The target is a Rap1a immunity protein domain-containing protein from Halioxenophilus aromaticivorans.

Target sequence: MPVEQRDLSGIEFWAAYMSKDVKQRRFAEMYLVGVLDSSEGYMWCGYDQVKGGSIQELLYRKLSKANEEFMAVRASHLITNILADSLPCRERK

Starting nanobody, numbered sequentially along the chain: QVQLQESGGGLVQPGGSLRLSCAASGSISDFALMGWYRQPPGKQREWVATITDNDKLFYADSVKGRFAISRDNAKNTVYLQMNDLKPEDTAVYYCNAFKFGLNSWGQGTQVTVSS

Modelled complex:
């Protein structure tokens, strides 16, 4: 991976996710799928209860309201923190 | 493969204003974002402002209300209007252009705020 693609920021992710360029949106969507697949069941739970479009709607609402300083942190941490707060894992009984 | 060239830096008194320009060698509408970063003396580079290809604006808390980022797609240029400058704004200012597949940086322009 090129050095400039490491440590993707929330602002970089969000700009690509909302880009006018369909290829940039596709790249951002694939990044998101990777973050979701690697973190569900560990950092957040609810993949069975929330379809991919519902997760995207949740992230859209939260990210459009996030403060600018938060958007400058690593995108994967921003995404998983939002999901952990909204869709926490619960103990089974 | 886009080249970025900053200009407009200089020495200014506290409370003064400067306008930085970043001229691109190609179309800036091809990037998901354009932005400004700065590196204060002895410190790490820090984010200042971002404008997206949909004209959404983001600012660091330390500059919000004092700085304004803008762009002119016809001139392939991004601007940073800096008002009410303070000594802590002293830094080398860098222009950045980002999309998946290409992350370009300028060489920087010095801004010094001193009495």
């Amino acid at each position: 991976m090129p050095v400039e693609q490491r440590d993707l920021s929330g602002i970089e992710f969000w700009a690509a996710y909302m880009s006018k360029d369909v290829k940039q949106r596709r790249f951002a969507e694939m990044y998101l799928v990777g973050v979701l697949d690697s973190s569900e069941g560990y950092m957040w739970c609810g993949y069975d209860q929330v379809k991919g479009g519902s997760i995207q709607e949740l992230l859209y609402r939260k990210l459009s309201k996030a403060n600018e300083e938060f958007m400058a942190v690593r995108a994967s941490h921003l995404i998983t923190n939002i999901l952990a707060d909204s869709l926490p894992c619960r103990e089974r009984k | 493969q886009v080249q970025l060239q900053e200009s407009g830096g200089g020495l200014v008194q506290p409370g003064g204003s400067l306008r930085l320009s970043c001229a691109a060698s190609g179309s800036i509408s091809d990037f998901a974002l354009m932005g400004w970063y700065r590196q204060p003396p002895g410190k790490q580079r820090e984010w200042v402002a971002t404008i997206t290809d949909n004209d959404k604006l983001f600012y660091a808390d330390s500059v919000k209300g004092r700085f304004a980022i803008s762009r002119d797609n016809a001139k392939n240029t991004v601007y940073l209007q800096m008002n009410d400058l303070k000594p802590e704004d002293t830094a080398v200012y860098y222009c950045n252009a980002f999309k998946f597949g290409l992350n370009s940086w300028g060489q920087g322009t010095q801004v010094t705020v001193s009495s």

All structures and outcomes here are computed predictions that have not been tested experimentally.

N54D/F98L greatly reduces predicted binding. In the parent sequence, N54 in CDR2 hydrogen-bonds to the backbone of target M18 and rests against K20, while F98 in CDR3 covers target L8 and E12. Aspartate lacks the amide hydrogen-bond donor, and leucine offers less surface than a ring. Either could matter, but the variant has no reliable pose to inspect.

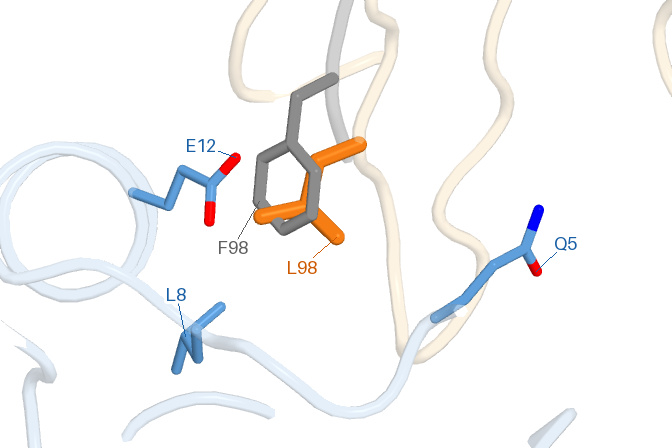
F98L beside target Q5, L8 and E12, with the old side chain in gray, the new one in orange and target residues in blue. These views use one predicted model apiece and draw its polar contacts as dashes; some don't hold up in repeat predictions, and the text doesn't count them.

D53W/K99H is predicted to weaken binding sharply. D53 in CDR2 normally hydrogen-bonds to S19 and the K20 backbone in a target loop, and K99 in CDR3 lies against target Q24. The new binding mode is unresolved, though a bulky indole seems a poor substitute for a small carboxylate at that loop.

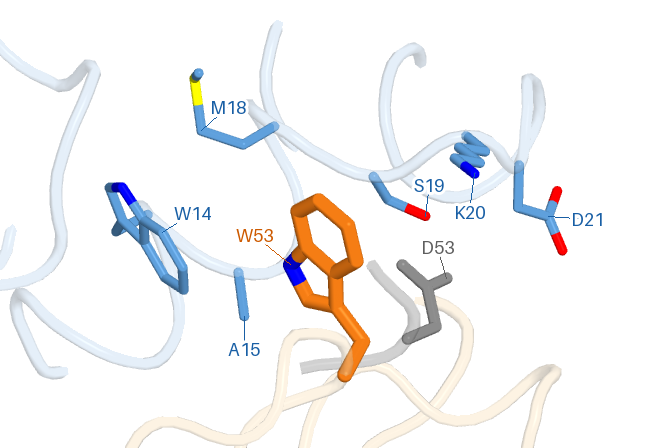
D53W near target M18, S19, K20 and D21.

With D53S/F100T, predicted binding is much reduced. The parent's F100, in CDR3, sits among target L8, A16, Q24, F27 and A28, and its backbone hydrogen-bonds to Q24. Threonine is probably too small for this largely hydrophobic pocket, and serine may fall short of D53's partners. No dependable complex emerges to confirm either idea.

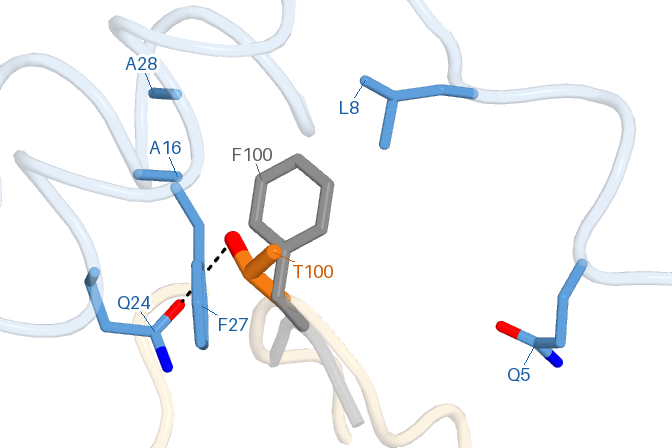
F100T with target L8, A16, Q24, F27 and A28.

F98E/F100M also brings a large drop in predicted binding. Both CDR3 rings are removed: glutamate introduces a negative charge where F98 meets target E12, and methionine replaces a flat ring with a flexible chain. Repulsion and looser packing are plausible, but the new contacts are unknown.

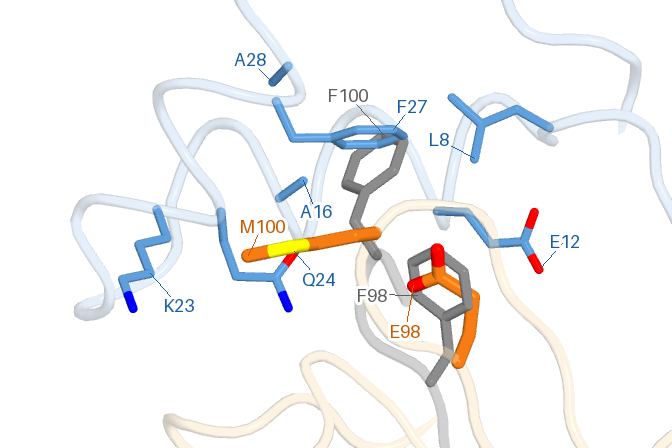
F98E/F100M with target L8, E12, A16, Q24 and F27.

For F100H/G101L, predicted binding is strongly reduced. Histidine is a more polar ring than the pocket around target L8 and F27 may favor. The binder's G101 only grazes target Q5, but leucine there could restrict the shape of CDR3. The variant cannot be placed on the target with confidence.

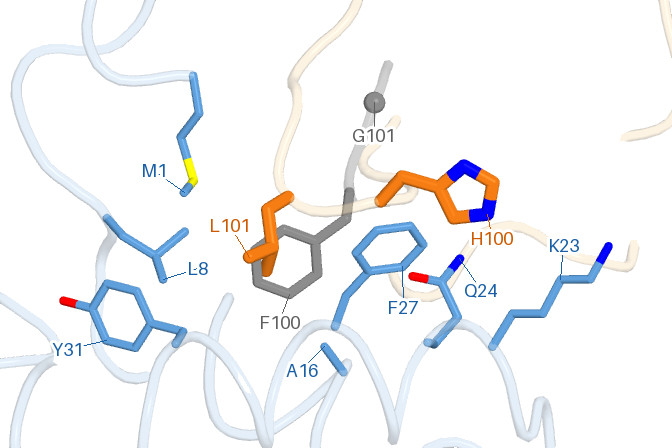
F100H/G101L near target L8, A16, Q24, F27 and Y31.

N54V/F100P is predicted to weaken binding. V54 still touches target K20 but loses the hydrogen bond to M18. P100 keeps contact with target Q24 and F27, while giving up L8, A16, A28 and the backbone bond to Q24. The backbones of binder D30 and A32 now bond to Q24 instead, which apparently does not make up for the losses.

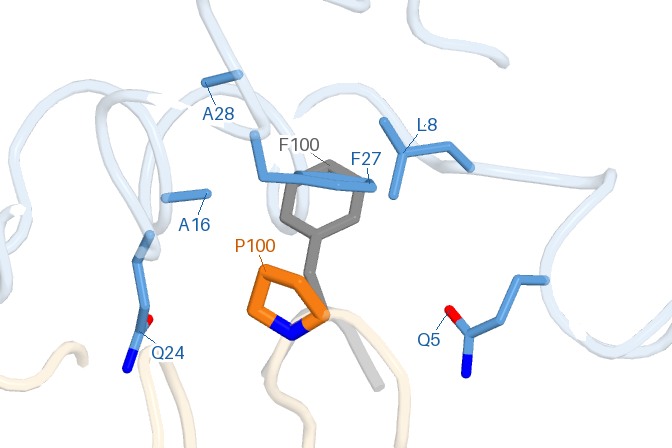
F100P with target L8, A16, Q24, F27 and A28.

Y59M/F100Y reduces predicted binding substantially. Y59 in CDR2 makes only a glancing contact with target E68, whereas F100 is well surrounded by the target. The added hydroxyl may be hard to accommodate in the pocket, but with two mutations and no trustworthy pose, that remains a guess.

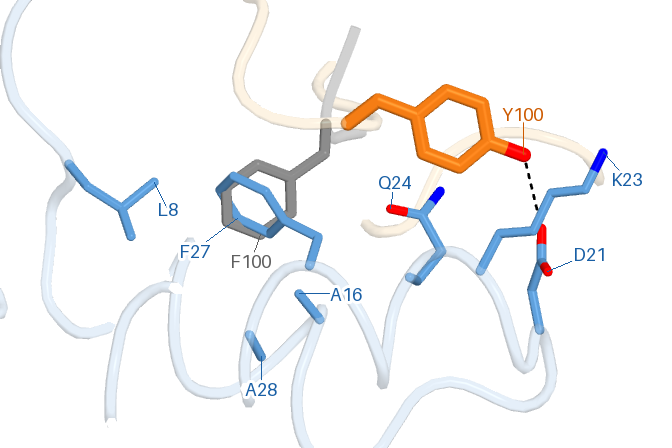
F100Y among target L8, A16, Q24, F27 and A28.

Predicted binding falls steeply with K99H/N103Y. Histidine is shorter than the lysine that lies against target Q24, and tyrosine adds bulk at a CDR3 position that only brushes target E12. The variant has no clear docking position, and the parent's modest contacts do not explain so large an effect.

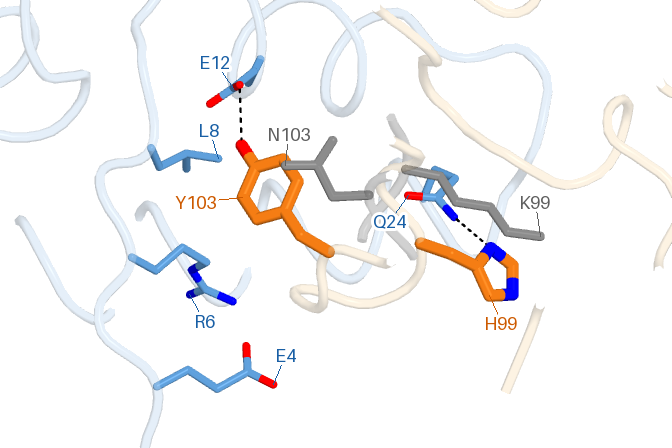
K99H/N103Y near target R6, L8, E12 and Q24.

L33F/F58Y is predicted to weaken binding. L33 in CDR1 fits against I11, E12 and A15 on one face of a target helix, where phenylalanine might be too large. F58 in CDR2 rests on target E68, and tyrosine adds a hydroxyl to that ring. The pose is too uncertain to separate the two effects.

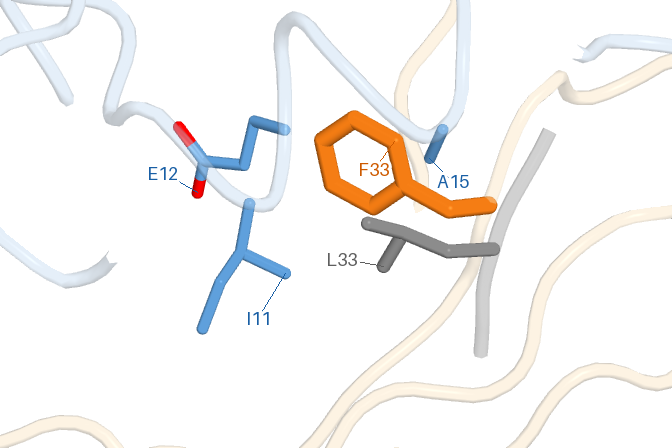
L33F beside target I11, E12 and A15.

With D53E/F100M, predicted binding is greatly reduced. Glutamate keeps D53's charge, but its extra methylene could misalign the hydrogen bonds to target S19 and K20. Methionine again takes the ring out of the pocket by target F27. Both explanations are tentative, since no convincing complex forms in the prediction.

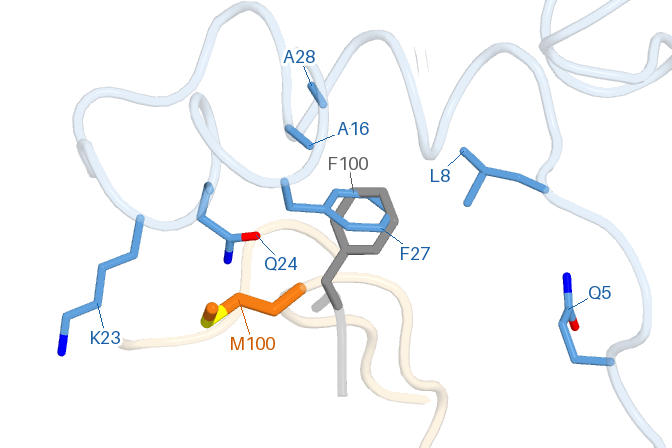
F100M with target L8, A16, Q24, F27 and A28.

F58Y/Y59H improves predicted binding. Y58 keeps the contact with target E68 and also reaches I11, while H59 skims E68 much as Y59 does. Tyrosine plausibly suits a spot between a hydrophobic and a charged residue, although neither mutation is tested alone. The result also makes L33F the likelier liability in L33F/F58Y. This variant becomes the parent sequence.

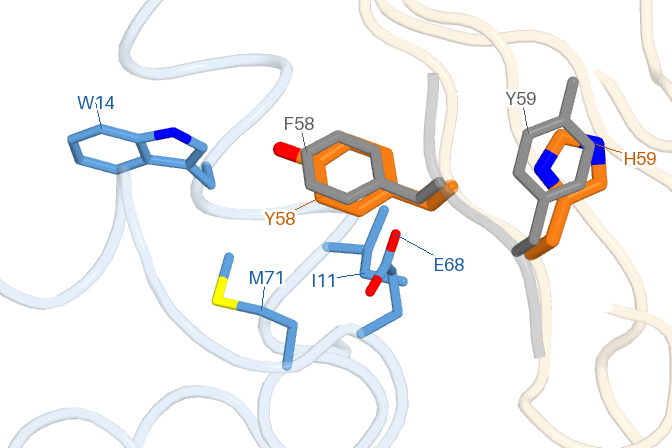
F58Y/Y59H with target I11, W14, E68 and M71.

D30S/T50V is predicted to strengthen binding. Position 30 in CDR1 has no persistent target contact as either aspartate or serine. In CDR2, V50 touches target I11 more lightly than T50 does, and elsewhere F100 stops packing against target Q24 while keeping its backbone bond. These contacts do not explain the gain. Both mutations are carried into the parent sequence.

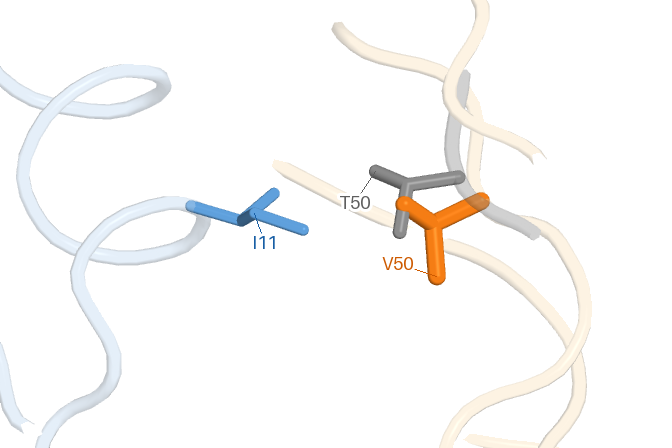
T50V next to target I11.

T52G/F100W reduces predicted binding. W100 keeps the contacts F100 makes in the current parent: target L8, A16, F27, A28 and Y31, plus the backbone bond to Q24. In CDR2, G52 loses threonine's contact with target A15, and N54 lets go of target M18 and K20. Binder A32 also leaves target A16. Glycine may loosen CDR2, or the larger ring may shift the nanobody.

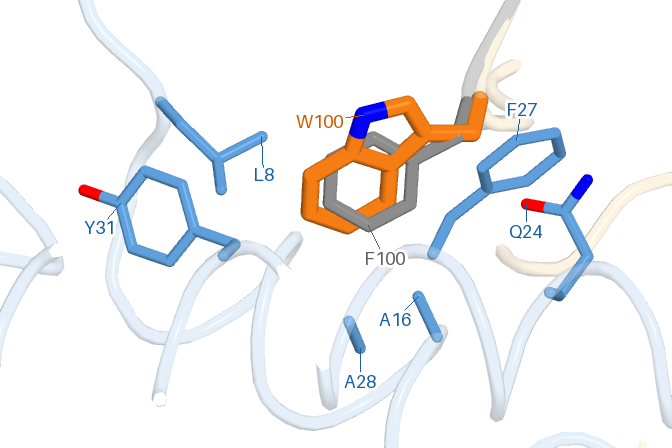
F100W among target L8, A16, F27, A28 and Y31.

Predicted binding is reduced with F100D/N103S. D100 retains the backbone bond to target Q24 but none of the ring's packing, as might be expected of a short, charged side chain at a hydrophobic site. S103 gains only a faint contact with target E12. Binder A32, D53 and K99 also lose their packing against target A16, K20 and Q24, respectively.

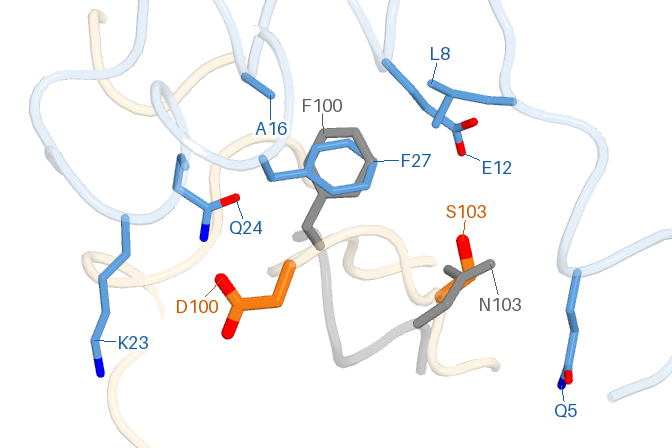
F100D/N103S with target L8, E12, A16, Q24 and F27.

L57G/F98R is predicted to weaken binding severely. R98 keeps touching target E12 and forms a salt bridge with it, but loses L8. Position 57 in CDR2 stays at the fringe of target E68, while binder A32 and framework W47 lose target A16 and A72, respectively. The charge pair may be a poor trade for covering L8, though glycine could also destabilize CDR2.

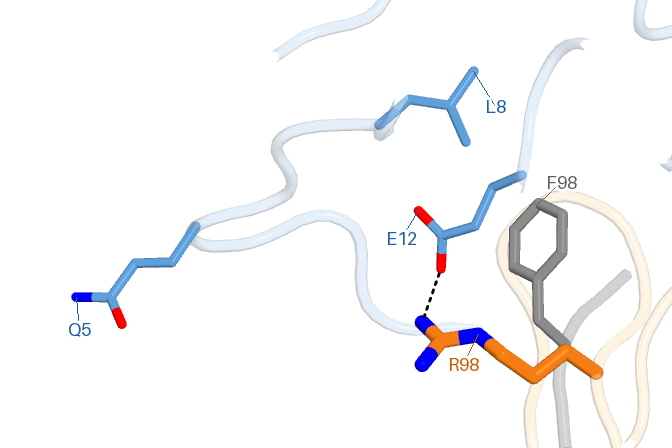
F98R beside target Q5, L8 and E12.

With L57Y/Y58N, predicted binding is reduced. Y57 makes no lasting target contact, and N58 only brushes target N67 and E68 where the ring had covered I11 and E68. The nanobody appears to shift: its W47 trades target I11 and A72 for M71, its T52 moves from A15 to W14, and its K56 also meets W14. Losing the ring at 58 may remove a support for the parent's arrangement, so the parent is kept.

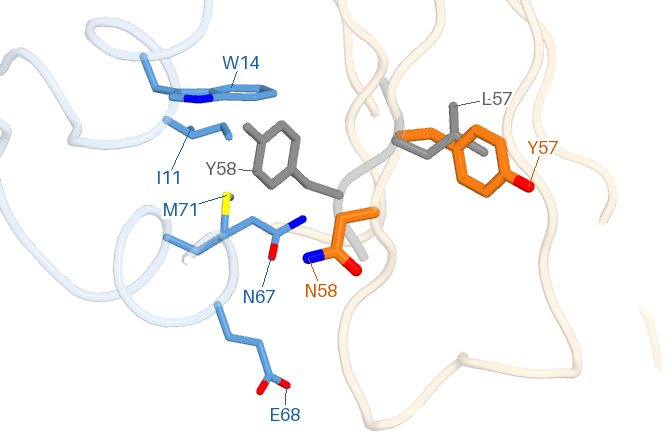
L57Y/Y58N with target I11, W14, N67, E68 and M71.

The best design is D30S/T50V/F58Y/Y59H. Its predicted binding is much improved over the start, and its modelled interface is moderately confident.

Final sequence: QVQLQESGGGLVQPGGSLRLSCAASGSISSFALMGWYRQPPGKQREWVAVITDNDKLYHADSVKGRFAISRDNAKNTVYLQMNDLKPEDTAVYYCNAFKFGLNSWGQGTQVTVSS

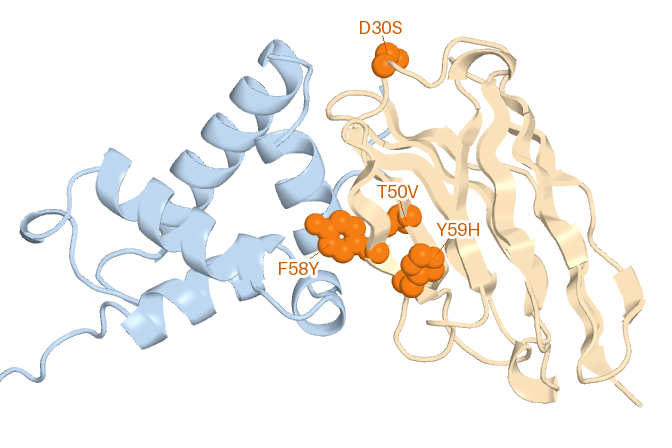
The final complex, with the target in pale blue, the binder in pale orange and side chains that differ from the start as orange spheres.

For this target, the predictions favor hydrophobic coverage of the helix carrying I11, A15 and A16, with polar contacts on either side. Since every variant pairs two mutations, the preferences at single positions are inferences.

In CDR3, they favor phenylalanine at 100, filling the pocket of target L8, A16, F27, A28 and Y31, and at 98, covering target L8 and E12. K99 is worth keeping beside target Q24. Along the helix, the binder's small A32, aliphatic L33 and T52 meet target A15, and D53 and N54 provide short polar side chains that hydrogen-bond to the target's M18 to K20 stretch.

On the other side, binder W47 and Y58 bridge target I11 and E68, with an aromatic ring apparently preferred at 58. Binder K64 forms a salt bridge with E68, and the backbones of H59 and D61 bond to target E68 and E69, although D61 also places a like charge near E69. S30 and V50 are favored as a pair, for reasons the contacts leave open.

The predictions argue against replacing either CDR3 phenylalanine, even with another ring at 100 or a salt-bridging arginine at 98. They also discourage altering D53 or N54, adding bulk at 33, and putting glycine at 52 or 57.